The starting design is an antibody Fv that sits over the C-terminal end and neighbouring helices of its target, a putative pterin-4-alpha-carbinolamine dehydratase from an unclassified Methyloversatilis. All structures and binding effects here are computed predictions, and experiments might show something different.

Target sequence: MDAHELAQQHCTPQKGAHKRLTGDTLTTHLRSVPGWIEMDNHISKDFQFADYAQVVEFVNQVAALAAAEDHHPDIMFGFNRVRVVFTTHSVRGVSINDLICAARIEAMRNL

Starting design: VH: QVQLVQSGAEVKKPGASVKVSCKAFGYTSTGSLMHWVRQAPGQGLEWVGWINPNSGNTNYAQKFQGRVTMTRDTSISTAYMELSRLRSDDTAVYYCARLQIGPELELIWGQGTMVTVSS VL: DIQMTQSPSSVSASVGDRVTIACRASESIRTYANWYQQRPGKAPQLLIYAASTLLSGVPSRFSGSGSGTDFTLTINSLQPEDFATYYCQQSENFTRTFGGGTKLEIK

Predicted starting complex, target first:
């Protein structure tokens, strides 16, 4: 599933270990969202901006998306950087919801 | 469905200002930006800037800094672009555009507003 | 500001031809390059974002590639409806910059 197809999806409740993405399946999806990396059952990306006003704008956009999808990242940000981190606690790792949200952030960021 | 409707054509003299409106109908995406893009007759596309309709935050192309002001009125789902100290090379069609992220991903454009600046 | 240099400025081609349009950024934009099609008298339409991702409904004869500074739009087996002007655009930061456009004309 490519980035466009992921971005058109909505987050849905994910339950059980069979919903956890691992190995080749996870790696294939990560190729669809450039710059997102997996580490310790989380996916994350660092974003850079020219100033703090742009940082705050991006954080607010991500927060609005998260609220709409009922799937929430950890967001760390400073003067000119934002780190967005997704995981799915109910599967104890990465689910399709994490990838859907990453893809939606990339669509929003590009357009 | 989702639609952006812009105000009508304007004819202005050099030194005046113009304010173009863009009203959103049926729009459901949150967090997406409203862009303004212009195109002079026979010329290419030029990005003017964006406004976030929820927060009111803006970002302008450096060429327009100090001459453009983007605002919005959330009560009527309308964004505005005002360009001041007009000159003849500001003659263009001005478009608003906004990403709709929902069941389908679409970039929605207004119909365009012709602004003519002539003495 | 990031500059986008698009070439050629115009192309004359026949139905069935393969056409390639190039875009170069003045600094790395990673994969944040987008492609638009504009027919005369119409608003632009997004074809491709993130260098290579086609929007729904865009024919598979369109493809995008590139990363860093060099990007390409390719149209395989040109159709009559493809005669339009094409623009690249960077979206690497919160600003946007369009390329100068490439007018694709029927030979």
């Amino acid at each position: 599933m490519d980035a466009h197809e992921l971005a058109q999806q909505h987050c849905t409740p994910q339950k059980g270990a069979h919903k956890r993405l691992t190995g080749d399946t996870l790696t294939t999806h990560l190729r669809s969202v450039p710059g997102w990396i997996e580490m310790d059952n989380h996916i994350s990306k660092d974003f850079q901006f020219a100033d703090y006003a742009q940082v705050v704008e991006f954080v607010n956009q991500v927060a609005a998306l998260a609220a709409a999808e009922d799937h929430h990242p950890d967001i760390m940000f400073g003067f000119n950087r934002v780190r967005v981190v997704f995981t799915t606690h109910s599967v104890r790792g990465v689910s399709i919801n994490d990838l859907i949200c990453a893809a939606r952030i990339e669509a929003m960021r590009n357009l | 469905q989702v639609q952006l409707v812009q105000s009508g054509a304007e004819v202005k003299k050099p030194g005046a200002s113009v304010k173009v409106s863009c009203k959103a109908f049926g729009y459901t995406s949150t967090g997406s930006l409203m862009h303004w893009v212009r195109q002079a007759p026979g010329q290419g596309l030029e990005w003017v800037g964006w406004i976030n309709p929820n927060s009111g935050n803006t970002n302008y192309a450096q060429k327009f800094q100090g001459r453009v002001t983007m605002t919005r009125d959330t009560s009527i789902s309308t964004a505005y672009m005002e360009l001041s100290r007009l000159r003849s090379d500001d003659t263009a069609v001005y478009y608003c555009a906004r990403l709709q992220i929902g069941p389908e991903l679409e970039l929605i454009w207004g119909q365009g507003t012709m602004v003519t600046v002539s003495s | 500001d990031i500059q986008m240099t698009q070439s050629p400025s115009s192309v004359s081609a026949s139905v069935g031809d393969r056409v390639t349009i190039a875009c170069r950024a003045s600094e790395s934009i990673r994969t944040y390059a987008n492609w638009y099609q504009q027919r005369p008298g119409k608003a632009p339409q997004l074809l491709i974002y993130a260098a290579s991702t086609l929007l729904s409904g865009v024919p598979s004869r369109f493809s995008g590639s590139g990363s860093g500074t060099d990007f390409t739009l390719t149209i395989n087996s040109l159709q009559p409806e493809d005669f339009a002007t094409y623009y690249c655009q960077q979206s690497e930061n919160f600003t946007r910059t369009f390329g100068g456009g490439t007018k694709l004309e029927i030979k």

Numbering runs sequentially along each chain, without an antibody numbering scheme. The target's terminal Leu111 lies among heavy-chain Leu99 and light-chain Leu46 and Tyr49, while light-chain Ser91 hydrogen-bonds to target Arg109 and Asn110. Nearby, heavy-chain Trp50, Asn52 and Asn57 gather around target Glu57, and light-chain Phe94 rests against the same helix. This design is the first baseline, and any variant that improves on the baseline takes its place.

## Design 1: heavy-chain 99

With heavy-chain p.Leu99Trp, predicted affinity falls. The original leucine makes a nonpolar contact with target Leu111, and the much larger indole may not fit there. The variant has no reliable modelled pose, so crowding is only an inference.

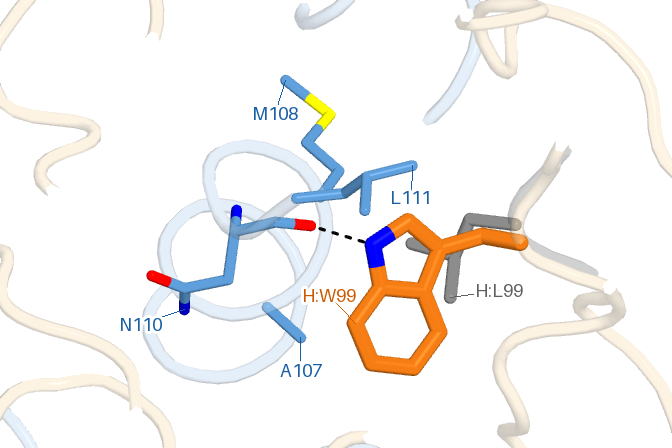
Heavy-chain p.Leu99Trp is shown with the old side chain in gray, the new one in orange and target Ala107, Met108, Asn110 and Leu111 in blue. In every panel, a dashed line is a polar contact in that particular model; the text follows the consensus of the predictions, so the two can differ.

## Design 2: light-chain 53 and 91

Combining light-chain p.Thr53Ser and p.Ser91Arg gives lower predicted affinity. In the baseline, Thr53 touches target His4, and Ser91 hydrogen-bonds to target Arg109 and Asn110. The new contacts are uncertain. A long, positive arginine could disrupt those bonds, but this pair does not separate the two effects.

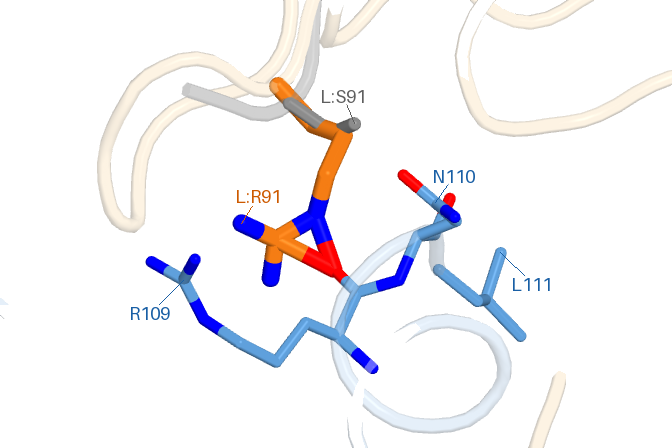
Light-chain p.Ser91Arg appears beside target Arg109, Asn110 and Leu111.

## Design 3: light-chain 94

Predicted affinity falls with light-chain p.Phe94Ser. The phenyl ring lies against target Phe49, Gln54, Glu57, Phe58 and Gln61. Serine cannot be placed with confidence, but is probably too small and polar to cover this surface.

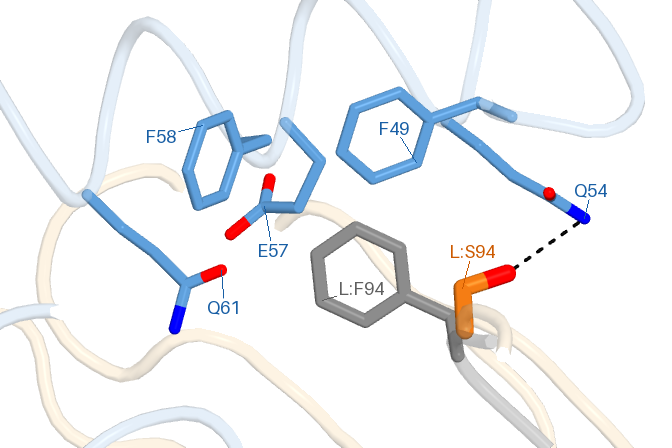
Light-chain p.Phe94Ser is drawn with target Phe49, Gln54, Glu57, Phe58 and Gln61.

## Design 4: heavy-chain 105

For heavy-chain p.Leu105Asn, predicted affinity is lower. The leucine only grazes target Ala7, Gln8, Ala107 and Leu111, and the variant's pose is unresolved, so the contacts do not explain the loss.

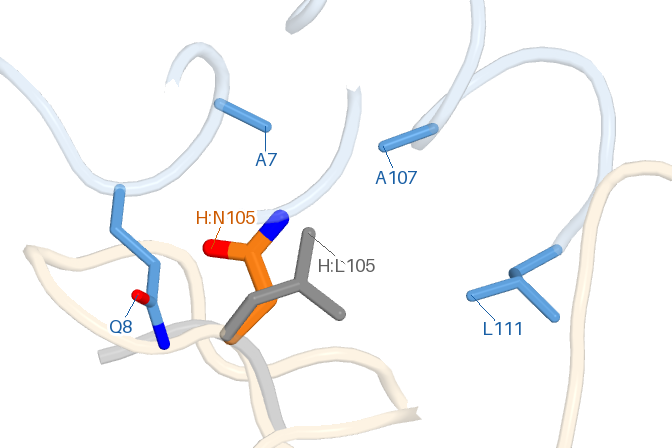
Heavy-chain p.Leu105Asn is laid onto the baseline pose near target Ala7, Gln8, Ala107 and Leu111.

## Design 5: heavy-chain 52 and light-chain 91

When heavy-chain p.Asn52Tyr accompanies light-chain p.Ser91Asn, predicted affinity falls. Both original residues form hydrogen bonds, Asn52 with target Glu57 and Ser91 with target Arg109 and Asn110. Larger side chains may spoil that geometry, although no dependable pose emerges and either replacement could be responsible.

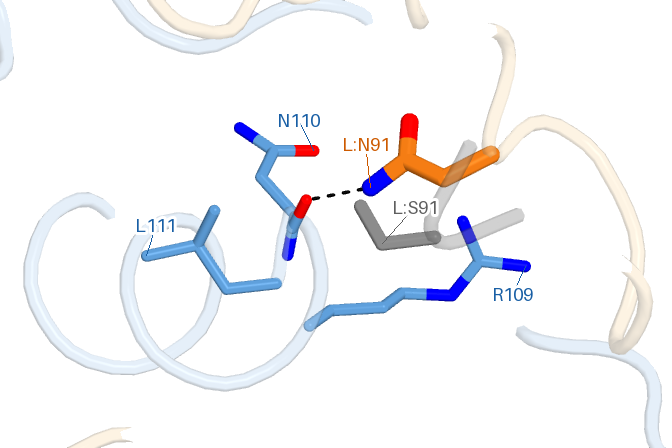
Light-chain p.Ser91Asn is shown with target Arg109, Asn110 and Leu111.

## Design 6: heavy-chain 31 and light-chain 94

Heavy-chain p.Gly31Ser with light-chain p.Phe94Val yields lower predicted affinity. Gly31 hydrogen-bonds through its backbone to target Gln61, and Phe94 covers the patch around target Phe49 and Phe58. The new arrangement is uncertain. Valine may lack the ring's reach, though the serine could also contribute.

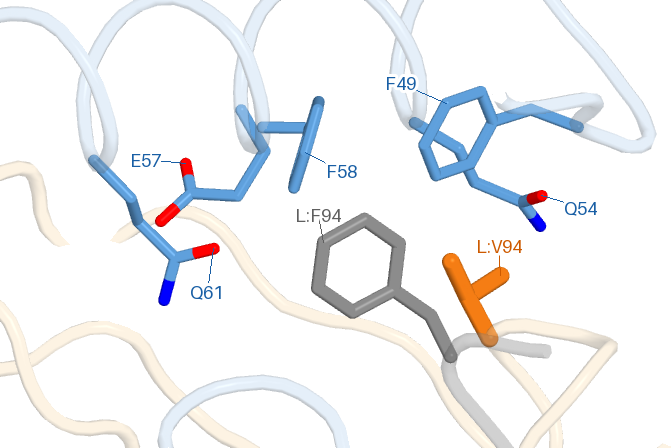
Light-chain p.Phe94Val appears with target Phe49, Gln54, Glu57, Phe58 and Gln61.

## Design 7: heavy-chain 101 and light-chain 92

With heavy-chain p.Ile101Leu and light-chain p.Glu92Asn, predicted affinity rises, and both enter the baseline. Heavy-chain position 101 trades packing against target Arg104 for a backbone hydrogen bond to it. Light-chain position 92 loses its backbone bond to target Arg109 and now only brushes it.

Elsewhere, heavy-chain Leu99 gains contact with target Met108, while light-chain Phe94 loses target Gln61. The interface may be settling into a better fit, but neither replacement can be credited alone.

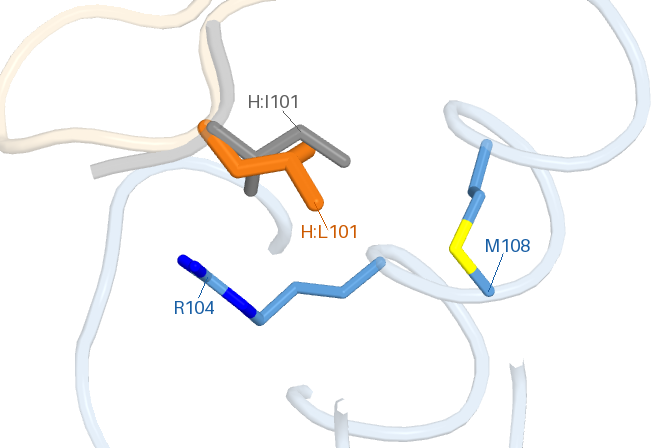
Heavy-chain p.Ile101Leu is drawn beside target Arg104 and Met108.

## Design 8: heavy-chain 31 and 32

Heavy-chain p.Gly31Arg and p.Ser32Phe together make predicted affinity fall sharply. Gly31 bonds through its backbone to target Gln61, which Ser32 lightly touches. Two bulky side chains could obstruct this close approach, but there is no trustworthy pose to confirm it.

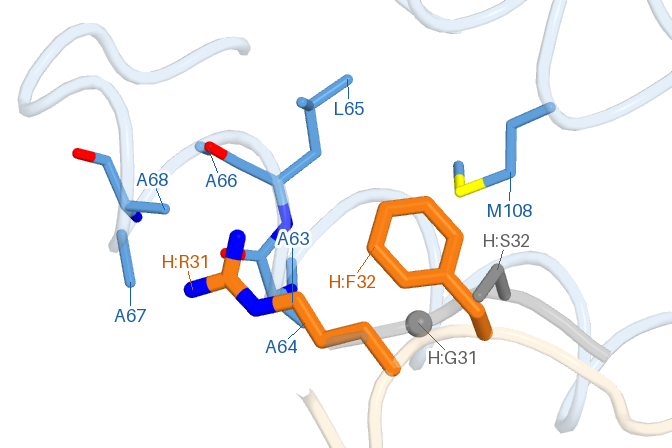
Heavy-chain p.Gly31Arg and p.Ser32Phe are laid onto the baseline pose, with target residues Ala63 to Ala68 and Met108.

## Design 9: light-chain 94

Predicted affinity is far lower with light-chain p.Phe94Met. In this baseline, the ring contacts target Phe49, Gln54, Glu57, Phe58 and Arg109; methionine's placement is unresolved. Taken with the serine result, this suggests that the site favors a broad, flat ring and that hydrophobicity alone is insufficient.

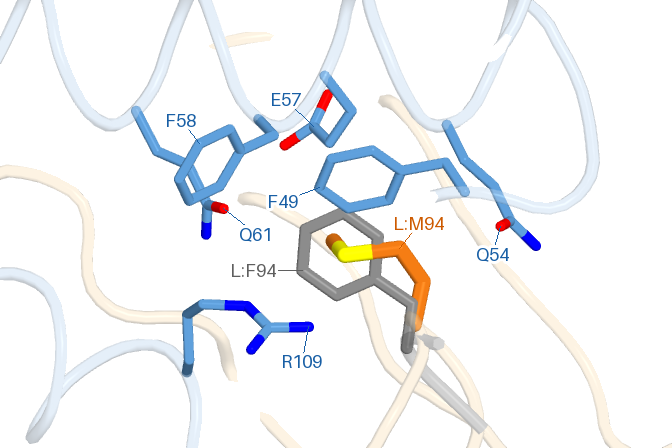
Light-chain p.Phe94Met is shown among target Phe49, Gln54, Glu57, Phe58, Gln61 and Arg109.

## Design 10: heavy-chain 102

Heavy-chain p.Gly102Asp gives higher predicted affinity and is carried forward. Glycine makes only glancing contact with target Gln8, whereas aspartate hydrogen-bonds to target His10 and forms a salt bridge with target Arg104. The gain probably comes from placing a carboxylate within reach of these complementary partners.

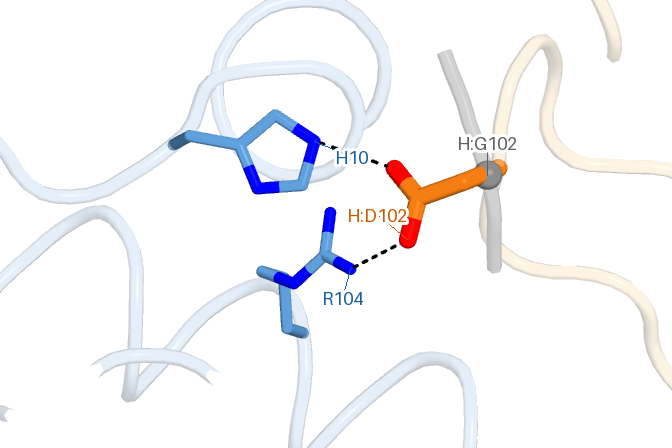
Heavy-chain p.Gly102Asp appears with target His10 and Arg104.

## Design 11: light-chain 91

With light-chain p.Ser91Arg alone, predicted affinity falls steeply. Serine fits against target Asn110 and hydrogen-bonds to both it and target Arg109. Arginine has no reliable placement, but probably brings too much bulk, along with a positive charge near Arg109. A preference for small size would also fit the asparagine in Design 5.

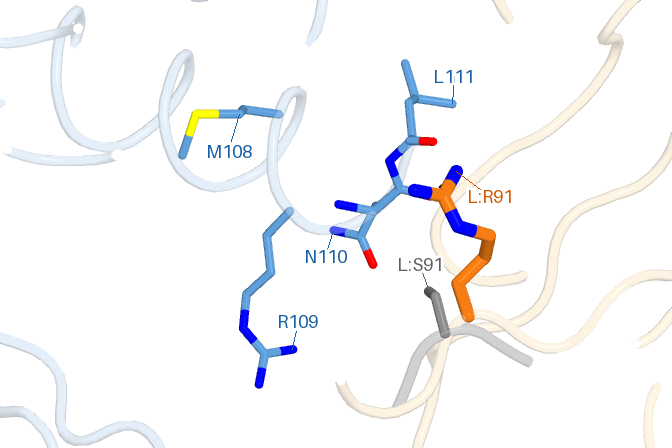
Light-chain p.Ser91Arg is drawn with target Met108, Arg109, Asn110 and Leu111.

## Design 12: heavy-chain 31 and light-chain 33

Predicted affinity rises with heavy-chain p.Gly31Asn and light-chain p.Ala33Leu, and both are kept. Asn31 retains the backbone bond to target Gln61 and adds packing against target Gln61 and Ala64. Leu33, like alanine before it, scarcely meets target Asn110. The added packing is a plausible cause, although the replacements are not tested separately.

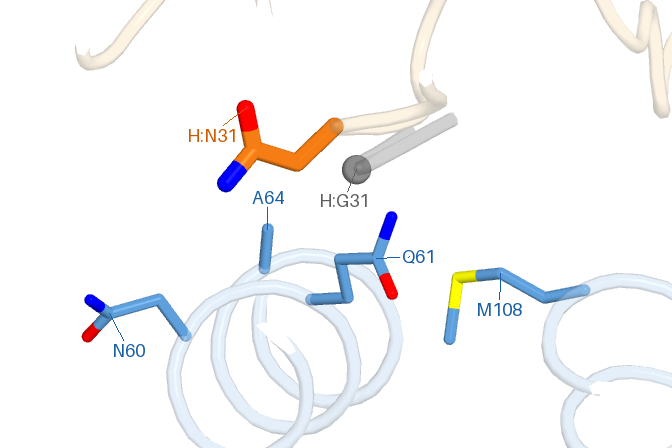
Heavy-chain p.Gly31Asn is shown near target Asn60, Gln61, Ala64 and Met108.

## Design 13: light-chain 93

For light-chain p.Asn93His, predicted affinity is higher, making this the baseline. Asparagine skims target Gln54 and Arg109, and histidine skims only Arg109. Light-chain Phe94 also loses contact with target Phe58. These changes do not account for the improvement.

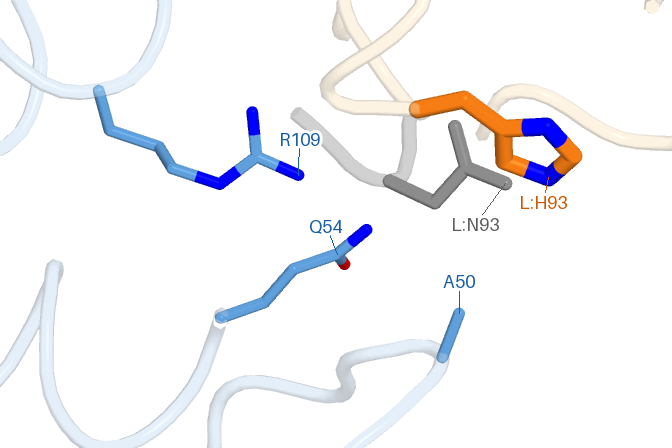
Light-chain p.Asn93His appears with target Ala50, Gln54 and Arg109.

## Design 14: light-chain 30

With light-chain p.Arg30Thr, predicted affinity rises, and the replacement is retained. The arginine lies near target Arg109, whereas neutral threonine makes no persistent target contact, so relief of charge repulsion is a likely explanation. Meanwhile, light-chain Phe94 regains target Phe58, and heavy-chain Asn31 loses its backbone bond to target Gln61.

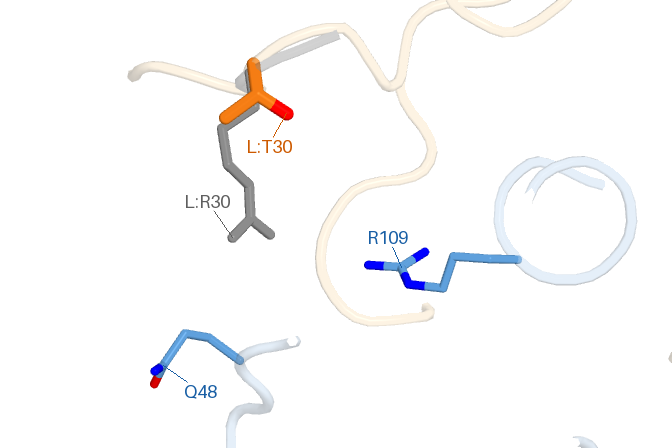
Light-chain p.Arg30Thr is drawn with target Gln48 and Arg109.

## Design 15: light-chain 32

Light-chain p.Tyr32Asp gives higher predicted affinity and joins the baseline. Tyrosine hydrogen-bonds to target Lys45 and lies against target Arg109 and Asn110. Aspartate gives up the Lys45 bond, keeps the Asn110 contact and forms a salt bridge with Arg109, though it sits near the negative target Glu106.

Light-chain Arg96 gains a hydrogen bond to the backbone of target Arg109, while light-chain Ser91 loses its bond to that residue. Heavy-chain Leu99 and Leu105 lose packing against target Met108 and His4, respectively. The new polar interactions apparently outweigh these costs.

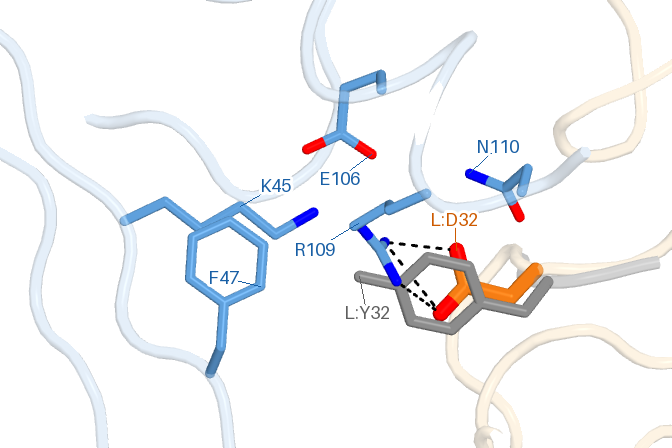
Light-chain p.Tyr32Asp is shown with target Lys45, Phe47, Glu106, Arg109 and Asn110.

## The resulting design and what the predictions favor

Design 15 is the best overall, with far higher predicted affinity than the start. It carries heavy-chain p.Gly31Asn, p.Ile101Leu and p.Gly102Asp, plus light-chain p.Arg30Thr, p.Tyr32Asp, p.Ala33Leu, p.Glu92Asn and p.Asn93His. Its interface is modelled with confidence.

Final design: VH: QVQLVQSGAEVKKPGASVKVSCKAFGYTSTNSLMHWVRQAPGQGLEWVGWINPNSGNTNYAQKFQGRVTMTRDTSISTAYMELSRLRSDDTAVYYCARLQLDPELELIWGQGTMVTVSS VL: DIQMTQSPSSVSASVGDRVTIACRASESITTDLNWYQQRPGKAPQLLIYAASTLLSGVPSRFSGSGSGTDFTLTINSLQPEDFATYYCQQSNHFTRTFGGGTKLEIK

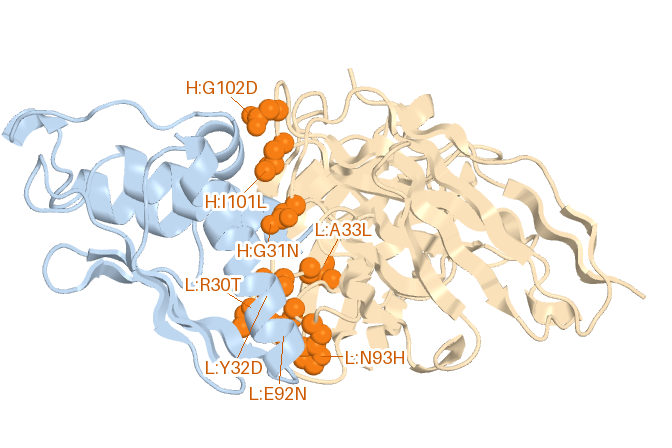
The whole final complex shows the target in pale blue and the binder in pale orange, with side chains that differ from the start as orange spheres.

The predictions favor a close fit around the target's C-terminus. Heavy-chain Leu99 and light-chain Leu46 and Tyr49 give target Leu111 a nonpolar surround. Heavy-chain His35 and light-chain Asn34, Ser91 and Arg96 hydrogen-bond to the target's terminal backbone, with small, polar serine preferred at 91. On the neighbouring helix, the modelled interface rests on an aromatic ring at light-chain 94 and on heavy-chain Trp50, Asn52, Ser55 and Asn57 around target Glu57. Several of these positions are never varied, so their roles are inferred from contacts alone.

The predictions also favor complementing the target's arginines: aspartate at heavy-chain 102 for target Arg104, aspartate at light-chain 32 for target Arg109, and a neutral residue at light-chain 30. They disfavor tryptophan at heavy-chain 99, asparagine in place of heavy-chain Leu105, paired bulky residues at heavy-chain 31 and 32, arginine at light-chain 91, and loss of the ring at light-chain 94.